The target is shikimate kinase from Johnsonella ignava, possibly just one domain of it.

Target sequence: MACGKSTVGKELALRLELPYIDTDELIVSKSGMSIPDIFVHEGEAVFREYEKNTVHYISCLPPHVISSGAGMLCTKENAVLLKNNAIIIYIYRDFPTIFNIISNDKNRPMAYGKDYNEIKKLYDFRAQKYIAHSNFMVENLNTVKTCTESIVLKLFNFYGNTD

Starting binder: MDKEISVEEFFKILEEEFRKKGIDFEEVFGLDEEGKKFLKKLEKFYKRNKKKYGSIRAVYRSIVWARMFYALREMKKN

Computed backbone of the complex, before any changes:
Amino acid sequence: MACGKSTVGKELALRLELPYIDTDELIVSKSGMSIPDIFVHEGEAVFREYEKNTVHYISCLPPHVISSGAGMLCTKENAVLLKNNAIIIYIYRDFPTIFNIISNDKNRPMAYGKDYNEIKKLYDFRAQKYIAHSNFMVENLNTVKTCTESIVLKLFNFYGNTD
Amino acid sequence: MDKEISVEEFFKILEEEFRKKGIDFEEVFGLDEEGKKFLKKLEKFYKRNKKKYGSIRAVYRSIVWARMFYALREMKKN
Repeated sequence: MACGKSTVGKELALRLELPYIDTDELIVSKSGMSIPDIFVHEGEAVFREYEKNTVHYISCLPPHVISSGAGMLCTKENAVLLKNNAIIIYIYRDFPTIFNIISNDKNRPMAYGKDYNEIKKLYDFRAQKYIAHSNFMVENLNTVKTCTESIVLKLFNFYGNTD
Repeated sequence: MDKEISVEEFFKILEEEFRKKGIDFEEVFGLDEEGKKFLKKLEKFYKRNKKKYGSIRAVYRSIVWARMFYALREMKKN
């Protein structure tokens, strides 16, 4: 959710020389529809089925940097599969900043046209899931460069201890 | 399917991966204590991963970790 994960994810992929995937872009490509159009024409349940299929697909890939859609980690089945097959990084950004970014974005159907309190409830729900399921957190409060550098350092230490 | 790849073969593969990108392996890992310490850790990491996952997956995992080390070195050049 508007935390800068796509920009940071692309920079991370560049620095690690790994391929990059955005899961929402995969869903758009597979469905032939924008995310808002899937919600409008086929409903949330169909979108969640596309998400589930995408999680299965990316779980079989060699090392990639993957930017996930905001709701992907919030489904229990998806969270379990992702935790077993990936290092999950929560990129934190404060709610006021996120609210300012997303309140005017038509491409965010779960948030567009909703008031502050409705968006805050969604943010808090998702943040709870992100904290519960991530391996570590970094803050995206300054620059893409500093956020990416923080990720590389934490990932280097975490990755070296994985078995 | 699981090829046996010795520690020596692994380091040859690693050096080639860096050479393909125009990166001098010795300059990154061989000339100072930080690089030498990392290579020692990387050898242990490779052996542990080879035992658990087989040689091919251990090579991939070890190359990724080495690339993280390189990225950290690049961040220090300012």

Every structure and change in binding described here is a prediction; nothing has been measured.

The first design makes the mutation M75Y in the binder's fourth helix, where methionine rests against the target's E149. Predicted binding is about the same, so the starting design remains the running best. Tyrosine also reaches the target's R15 and V152, but binder R61 loses its hydrogen bond to the target's T162, which may offset the gain.

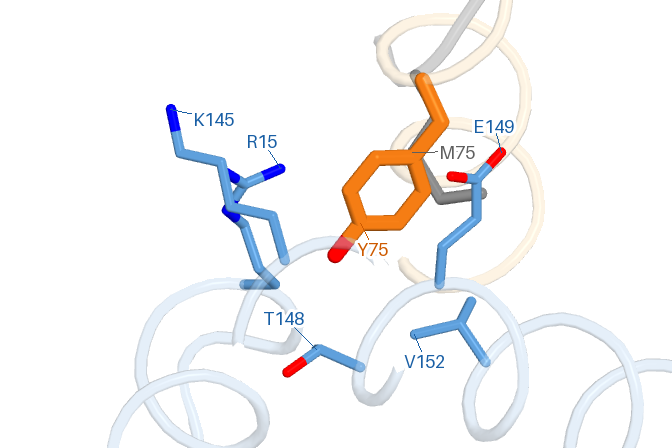
M75Y, with the old side chain in gray, the new one in orange, and target residues including R15, E149 and V152 in blue. In every panel, a dashed line is a polar contact in that particular model; the text follows the consensus of the predictions, so the two can differ.

Next come R61V and M68I, both in helix 4. R61 hydrogen-bonds to the target's Y159 and T162, while M68 lies against its L16, L155, F156 and Y159. The pair is expected to make a weaker binder. Isoleucine keeps methionine's partners, but valine cannot replace arginine's hydrogen bonds, and contacts from helix 3 fall away too. Either mutation could be responsible.

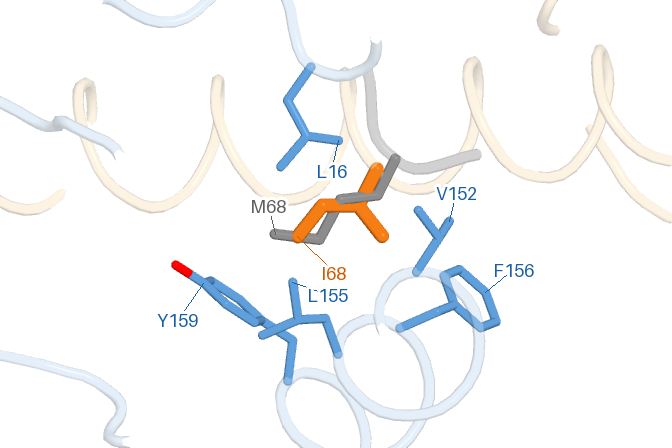
M68I among target residues L16, V152, L155, F156 and Y159.

Y60Q replaces a helix 4 tyrosine that has no steady contact with the target. This design is expected to be a stronger binder and becomes the running best. Glutamine only grazes the target's P62 and P63, while binder V64 picks up the target's L18. Removing the bulky ring may let the helix settle closer.

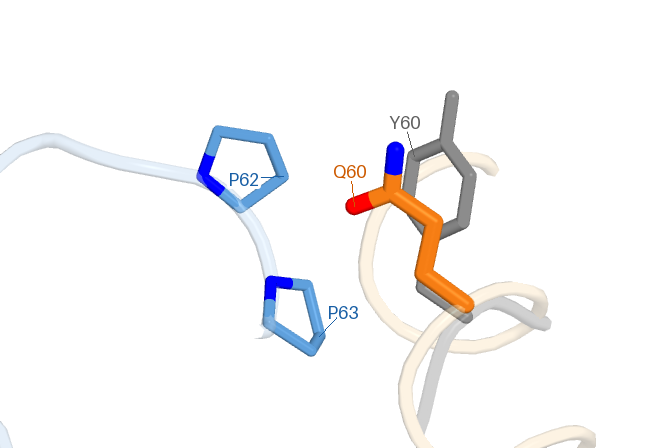
Y60Q beside target residues P62 and P63.

In helix 3, F38R and F45I replace two phenylalanines: F38 touches the target's F156, and F45 its Y159 and G160. A much weaker binder is expected. Arginine still meets F156, but isoleucine retains only G160, and binder R61 and V64 lose their hold on Y159. The aromatic rings probably suit this aromatic patch better, though their separate contributions are unclear.

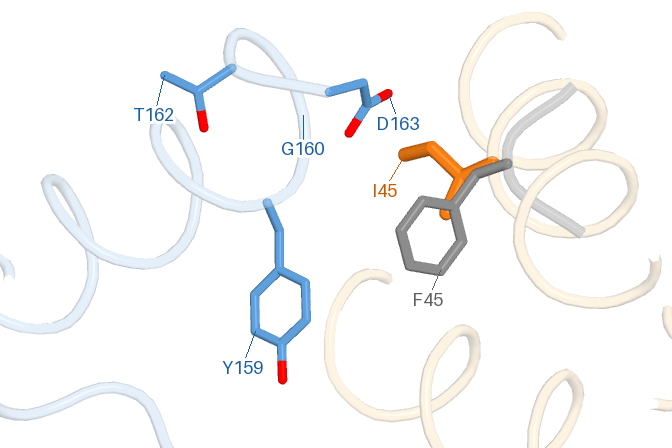
F45I near target residues Y159, G160, T162 and D163.

R61K changes the arginine that hydrogen-bonds to the target's Y159 and T162. Binding is expected to stay about level, and the running best is unchanged. Lysine keeps the backbone hydrogen bond with Y159 and leans against that residue. The bond to T162 disappears, suggesting it is dispensable.

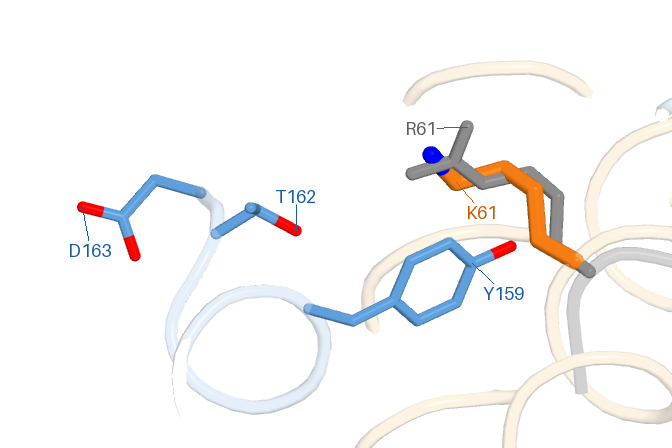
R61K with target residues Y159, T162 and D163.

The next design combines R48V in helix 3 with F69L in helix 4. R48 brushes the target's G160, T162 and D163, and F69 contacts its F156. The expected result is a weaker binder. Valine just reaches D163, leucine still touches F156, and binder F45 loses the target's G160. Leucine may cover F156 less well than a ring does, but the shortened residue 48 could also be the cause.

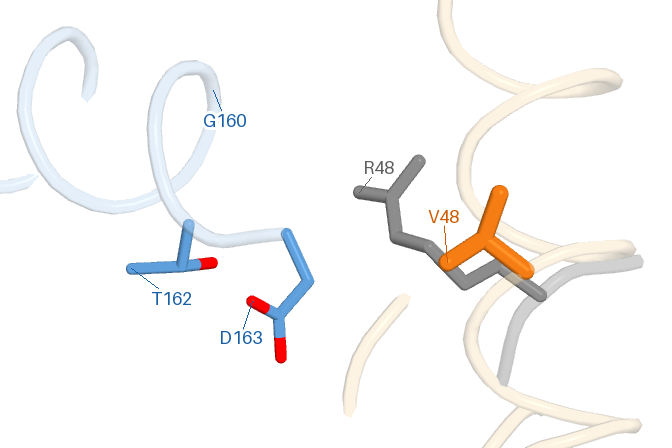
R48V near target residues G160, T162 and D163.

M68W puts tryptophan where methionine meets the target's L16, L155, F156 and Y159. This is expected to be a far weaker binder. Tryptophan touches the same residues, yet binder V64 loses the target's L18 and P63, and binder K21 loses E17. The large, rigid ring probably props the two surfaces apart.

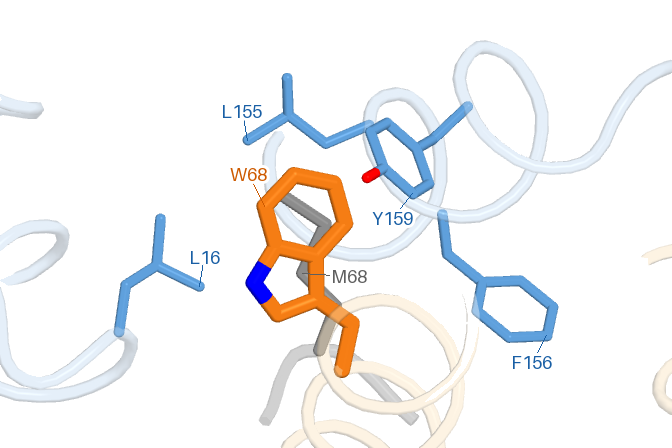
M68W against target residues L16, L155, F156 and Y159.

F45M and R61G alter two neighbors of the target's Y159. F45 sits against it and G160, while R61 hydrogen-bonds to it and T162. The prediction is for a weaker binder. Methionine keeps only Y159, and glycine makes scant contact with it. Losing the ring may matter, as may placing flexible glycine in a helix.

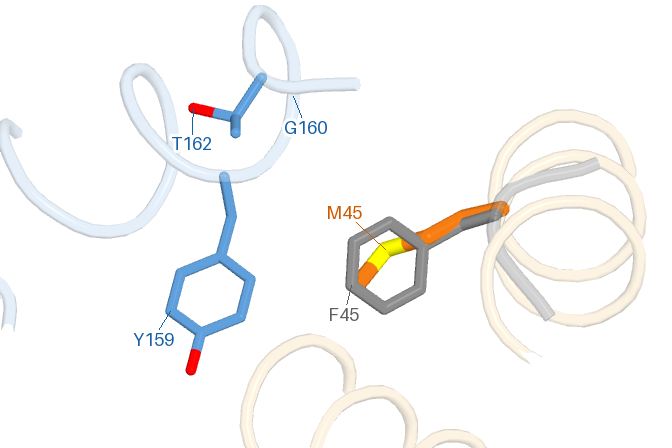
F45M with target residues Y159, G160 and T162.

M68V and L72K sit one turn apart on helix 4. M68 contacts the target's L16, L155, F156 and Y159, and L72 its V152, L153 and F156. Together they are expected to give a stronger binder, and both enter the running best. Valine touches L16, V152, L155 and F156, while lysine keeps L153 and F156, presumably through the hydrocarbon part of its side chain. Binder M75 gains the target's L153, and R61 loses its hydrogen bonds. A compact residue at 68 may seat the helix better, although neither mutation is tested alone.

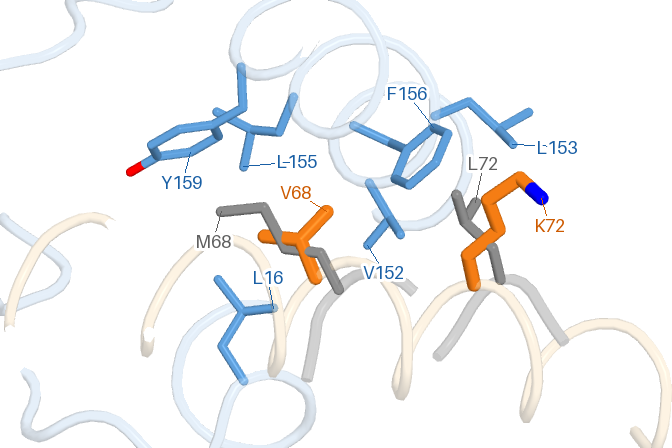
M68V and L72K with target residues L16, V152, L153, L155, F156 and Y159.

F38L and F45K replace the helix 3 rings that touch the target's F156 and Y159, respectively. This design is expected to bind far more weakly. Leucine stays against F156, while lysine hydrogen-bonds to the backbone of the target's Y159 and T162 and contacts G160. Those polar bonds apparently cannot make up for losing the aromatic pair.

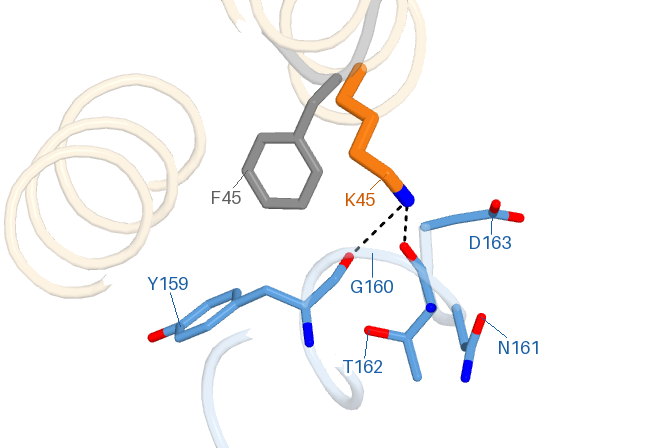
F45K beside target residues Y159 through D163.

K37E changes a helix 3 residue with no steady target contact, and comes with W65Y in helix 4. W65 lies against the target's F156, Y159 and G160 and hydrogen-bonds to the F156 backbone. Little change in binding is expected, so neither mutation is kept. Glutamate makes no steady contact either. Tyrosine gives up the hydrogen bond and G160 but still covers F156 and Y159, which may be what counts.

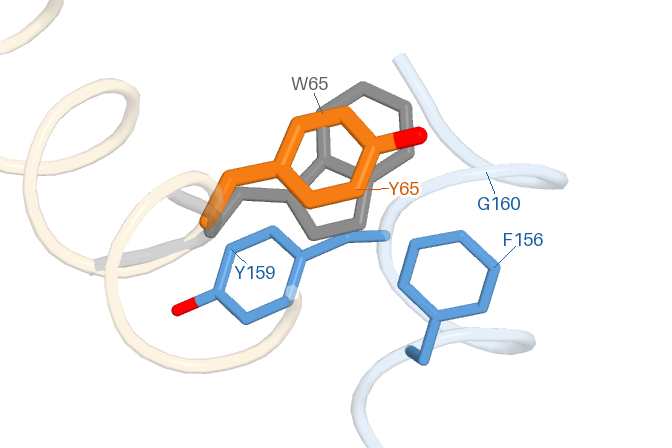
W65Y with target residues F156, Y159 and G160.

W65Y is next paired with R67L, also in helix 4. W65 has the same contacts as before, and R67 hydrogen-bonds to the backbone of the target's E17. A stronger binder is expected, and this becomes the running best. Tyrosine again meets F156 and Y159. Leucine nestles against the target's L18, while binder K21, in helix 1, now hydrogen-bonds to the E17 backbone. The design thus seems to gain a hydrophobic contact while leaving that backbone with a partner.

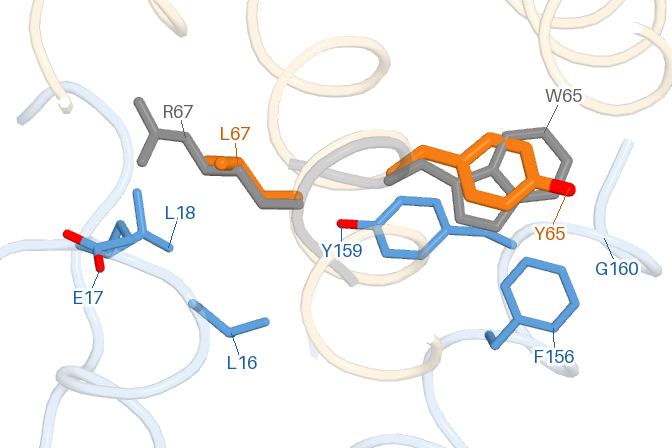
W65Y and R67L with target residues L16, E17, L18, F156, Y159 and G160.

Y65W puts tryptophan back where tyrosine touches the target's F156 and Y159. The design is expected to bind about equally well, so tyrosine stays. The hydrogen bond to F156 and the contact with G160 return without evident benefit. Since either ring serves, R67L is the likely source of the previous gain.

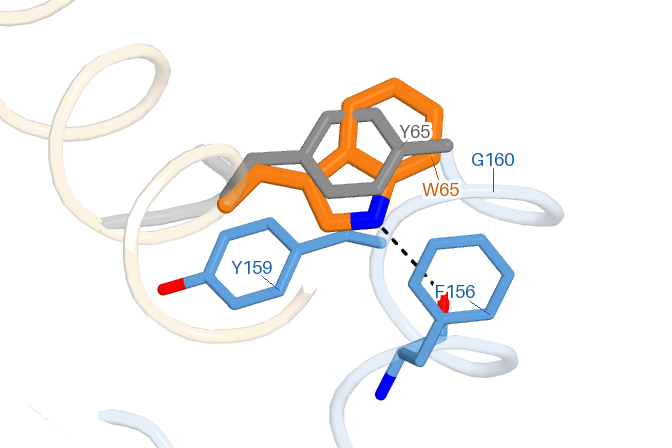
Y65W with target residues F156, Y159 and G160.

K41L and A71L introduce two leucines. K41, in helix 3, skims the target's G160, while A71, in helix 4, fits against its R15 and V152. The combination is expected to be a weaker binder. L41 has no steady contact. L71 adds the target's L16, but binder V68 loses that same residue and binder L67 loses the target's L18. This suggests crowding at 71, though K41L may contribute.

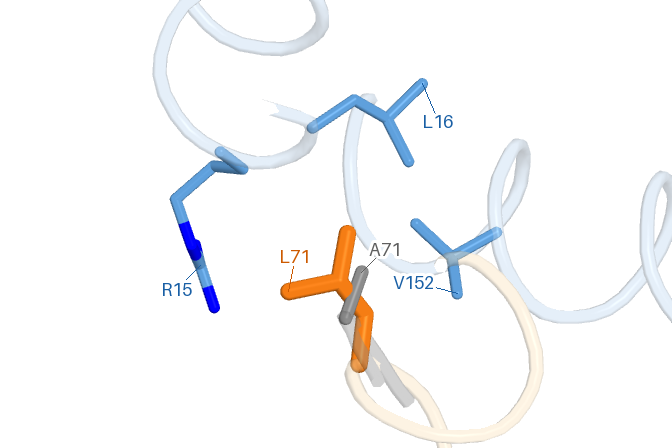
A71L among target residues R15, L16 and V152.

K52R in helix 3 and R61S in helix 4 change residues that now make only glancing contact, K52 with the target's D163 and R61 with its Y159 and T162. Predicted binding hardly moves, and the running best stands. R52 still grazes D163, and serine just reaches Y159. By this stage, position 61 appears not to need a long, charged side chain.

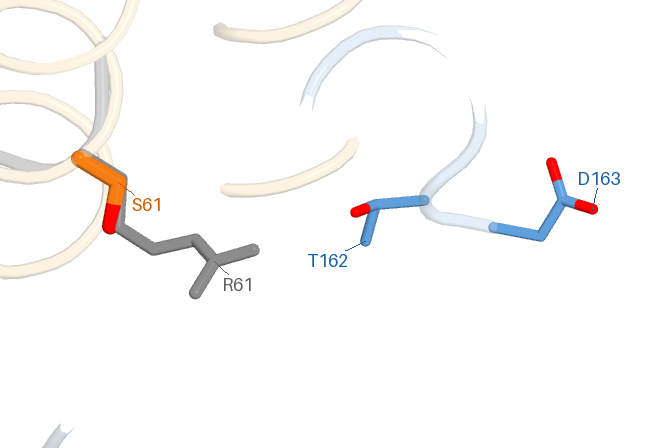
R61S near target residues T162 and D163.

Y53M replaces a helix 3 tyrosine with no steady target contact in the running best. The design is expected to be neither a stronger nor a weaker binder, and is not kept. Methionine also finds no steady partner, and binder R48 loses contact with the target's D163 at no apparent cost.

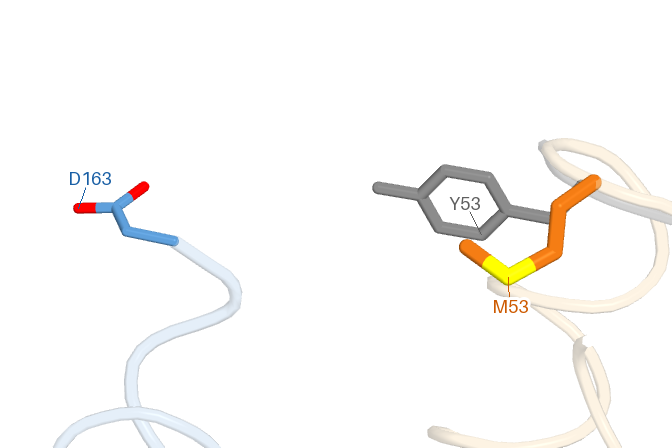
Y53M near target residue D163.

The best design overall carries Y60Q, W65Y, R67L, M68V and L72K. Its modelled interface is confident, and it is expected to be a much stronger binder than the starting design.

Final binder: MDKEISVEEFFKILEEEFRKKGIDFEEVFGLDEEGKKFLKKLEKFYKRNKKKYGSIRAVQRSIVYALVFYAKREMKKN

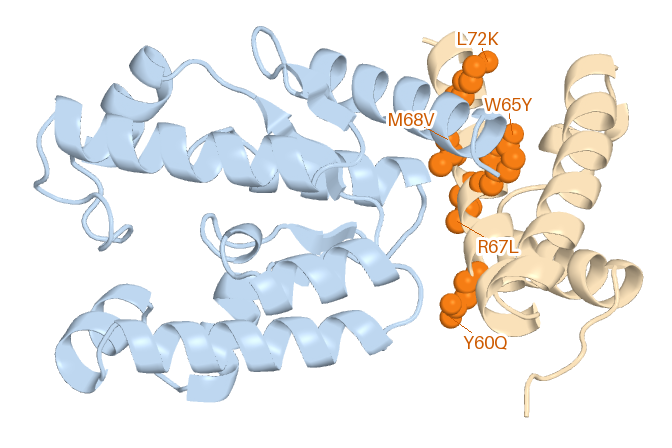
The final complex, with the target in pale blue, the binder in pale orange and the mutated side chains as orange spheres.

The predictions favor a binder that covers the target's hydrophobic surface at L16, L18, V152, L153, L155, F156 and Y159 without crowding it. Around the target's F156 and Y159, they favor aromatic rings: phenylalanine at binder positions 38, 45 and 69, and tyrosine or tryptophan at 65. The case for the phenylalanines comes from paired mutations, so their individual importance is uncertain.

Along helix 4, the favored arrangement has compact residues at the center, V64, V68 and A71, with L67 against the target's L18 and K72 and M75 over its L153. At the edge, glutamine is preferred to tyrosine at binder position 60, and binder K21 supplies a hydrogen bond to the target's E17 backbone. Binder positions 52, 53 and 61, near the target's C-terminal tail, tolerate the changes in several designs. The predictions argue against tryptophan at 68, probably against added bulk at 71, and against trading the helix 3 rings for smaller or charged side chains, even when those bring new hydrogen bonds.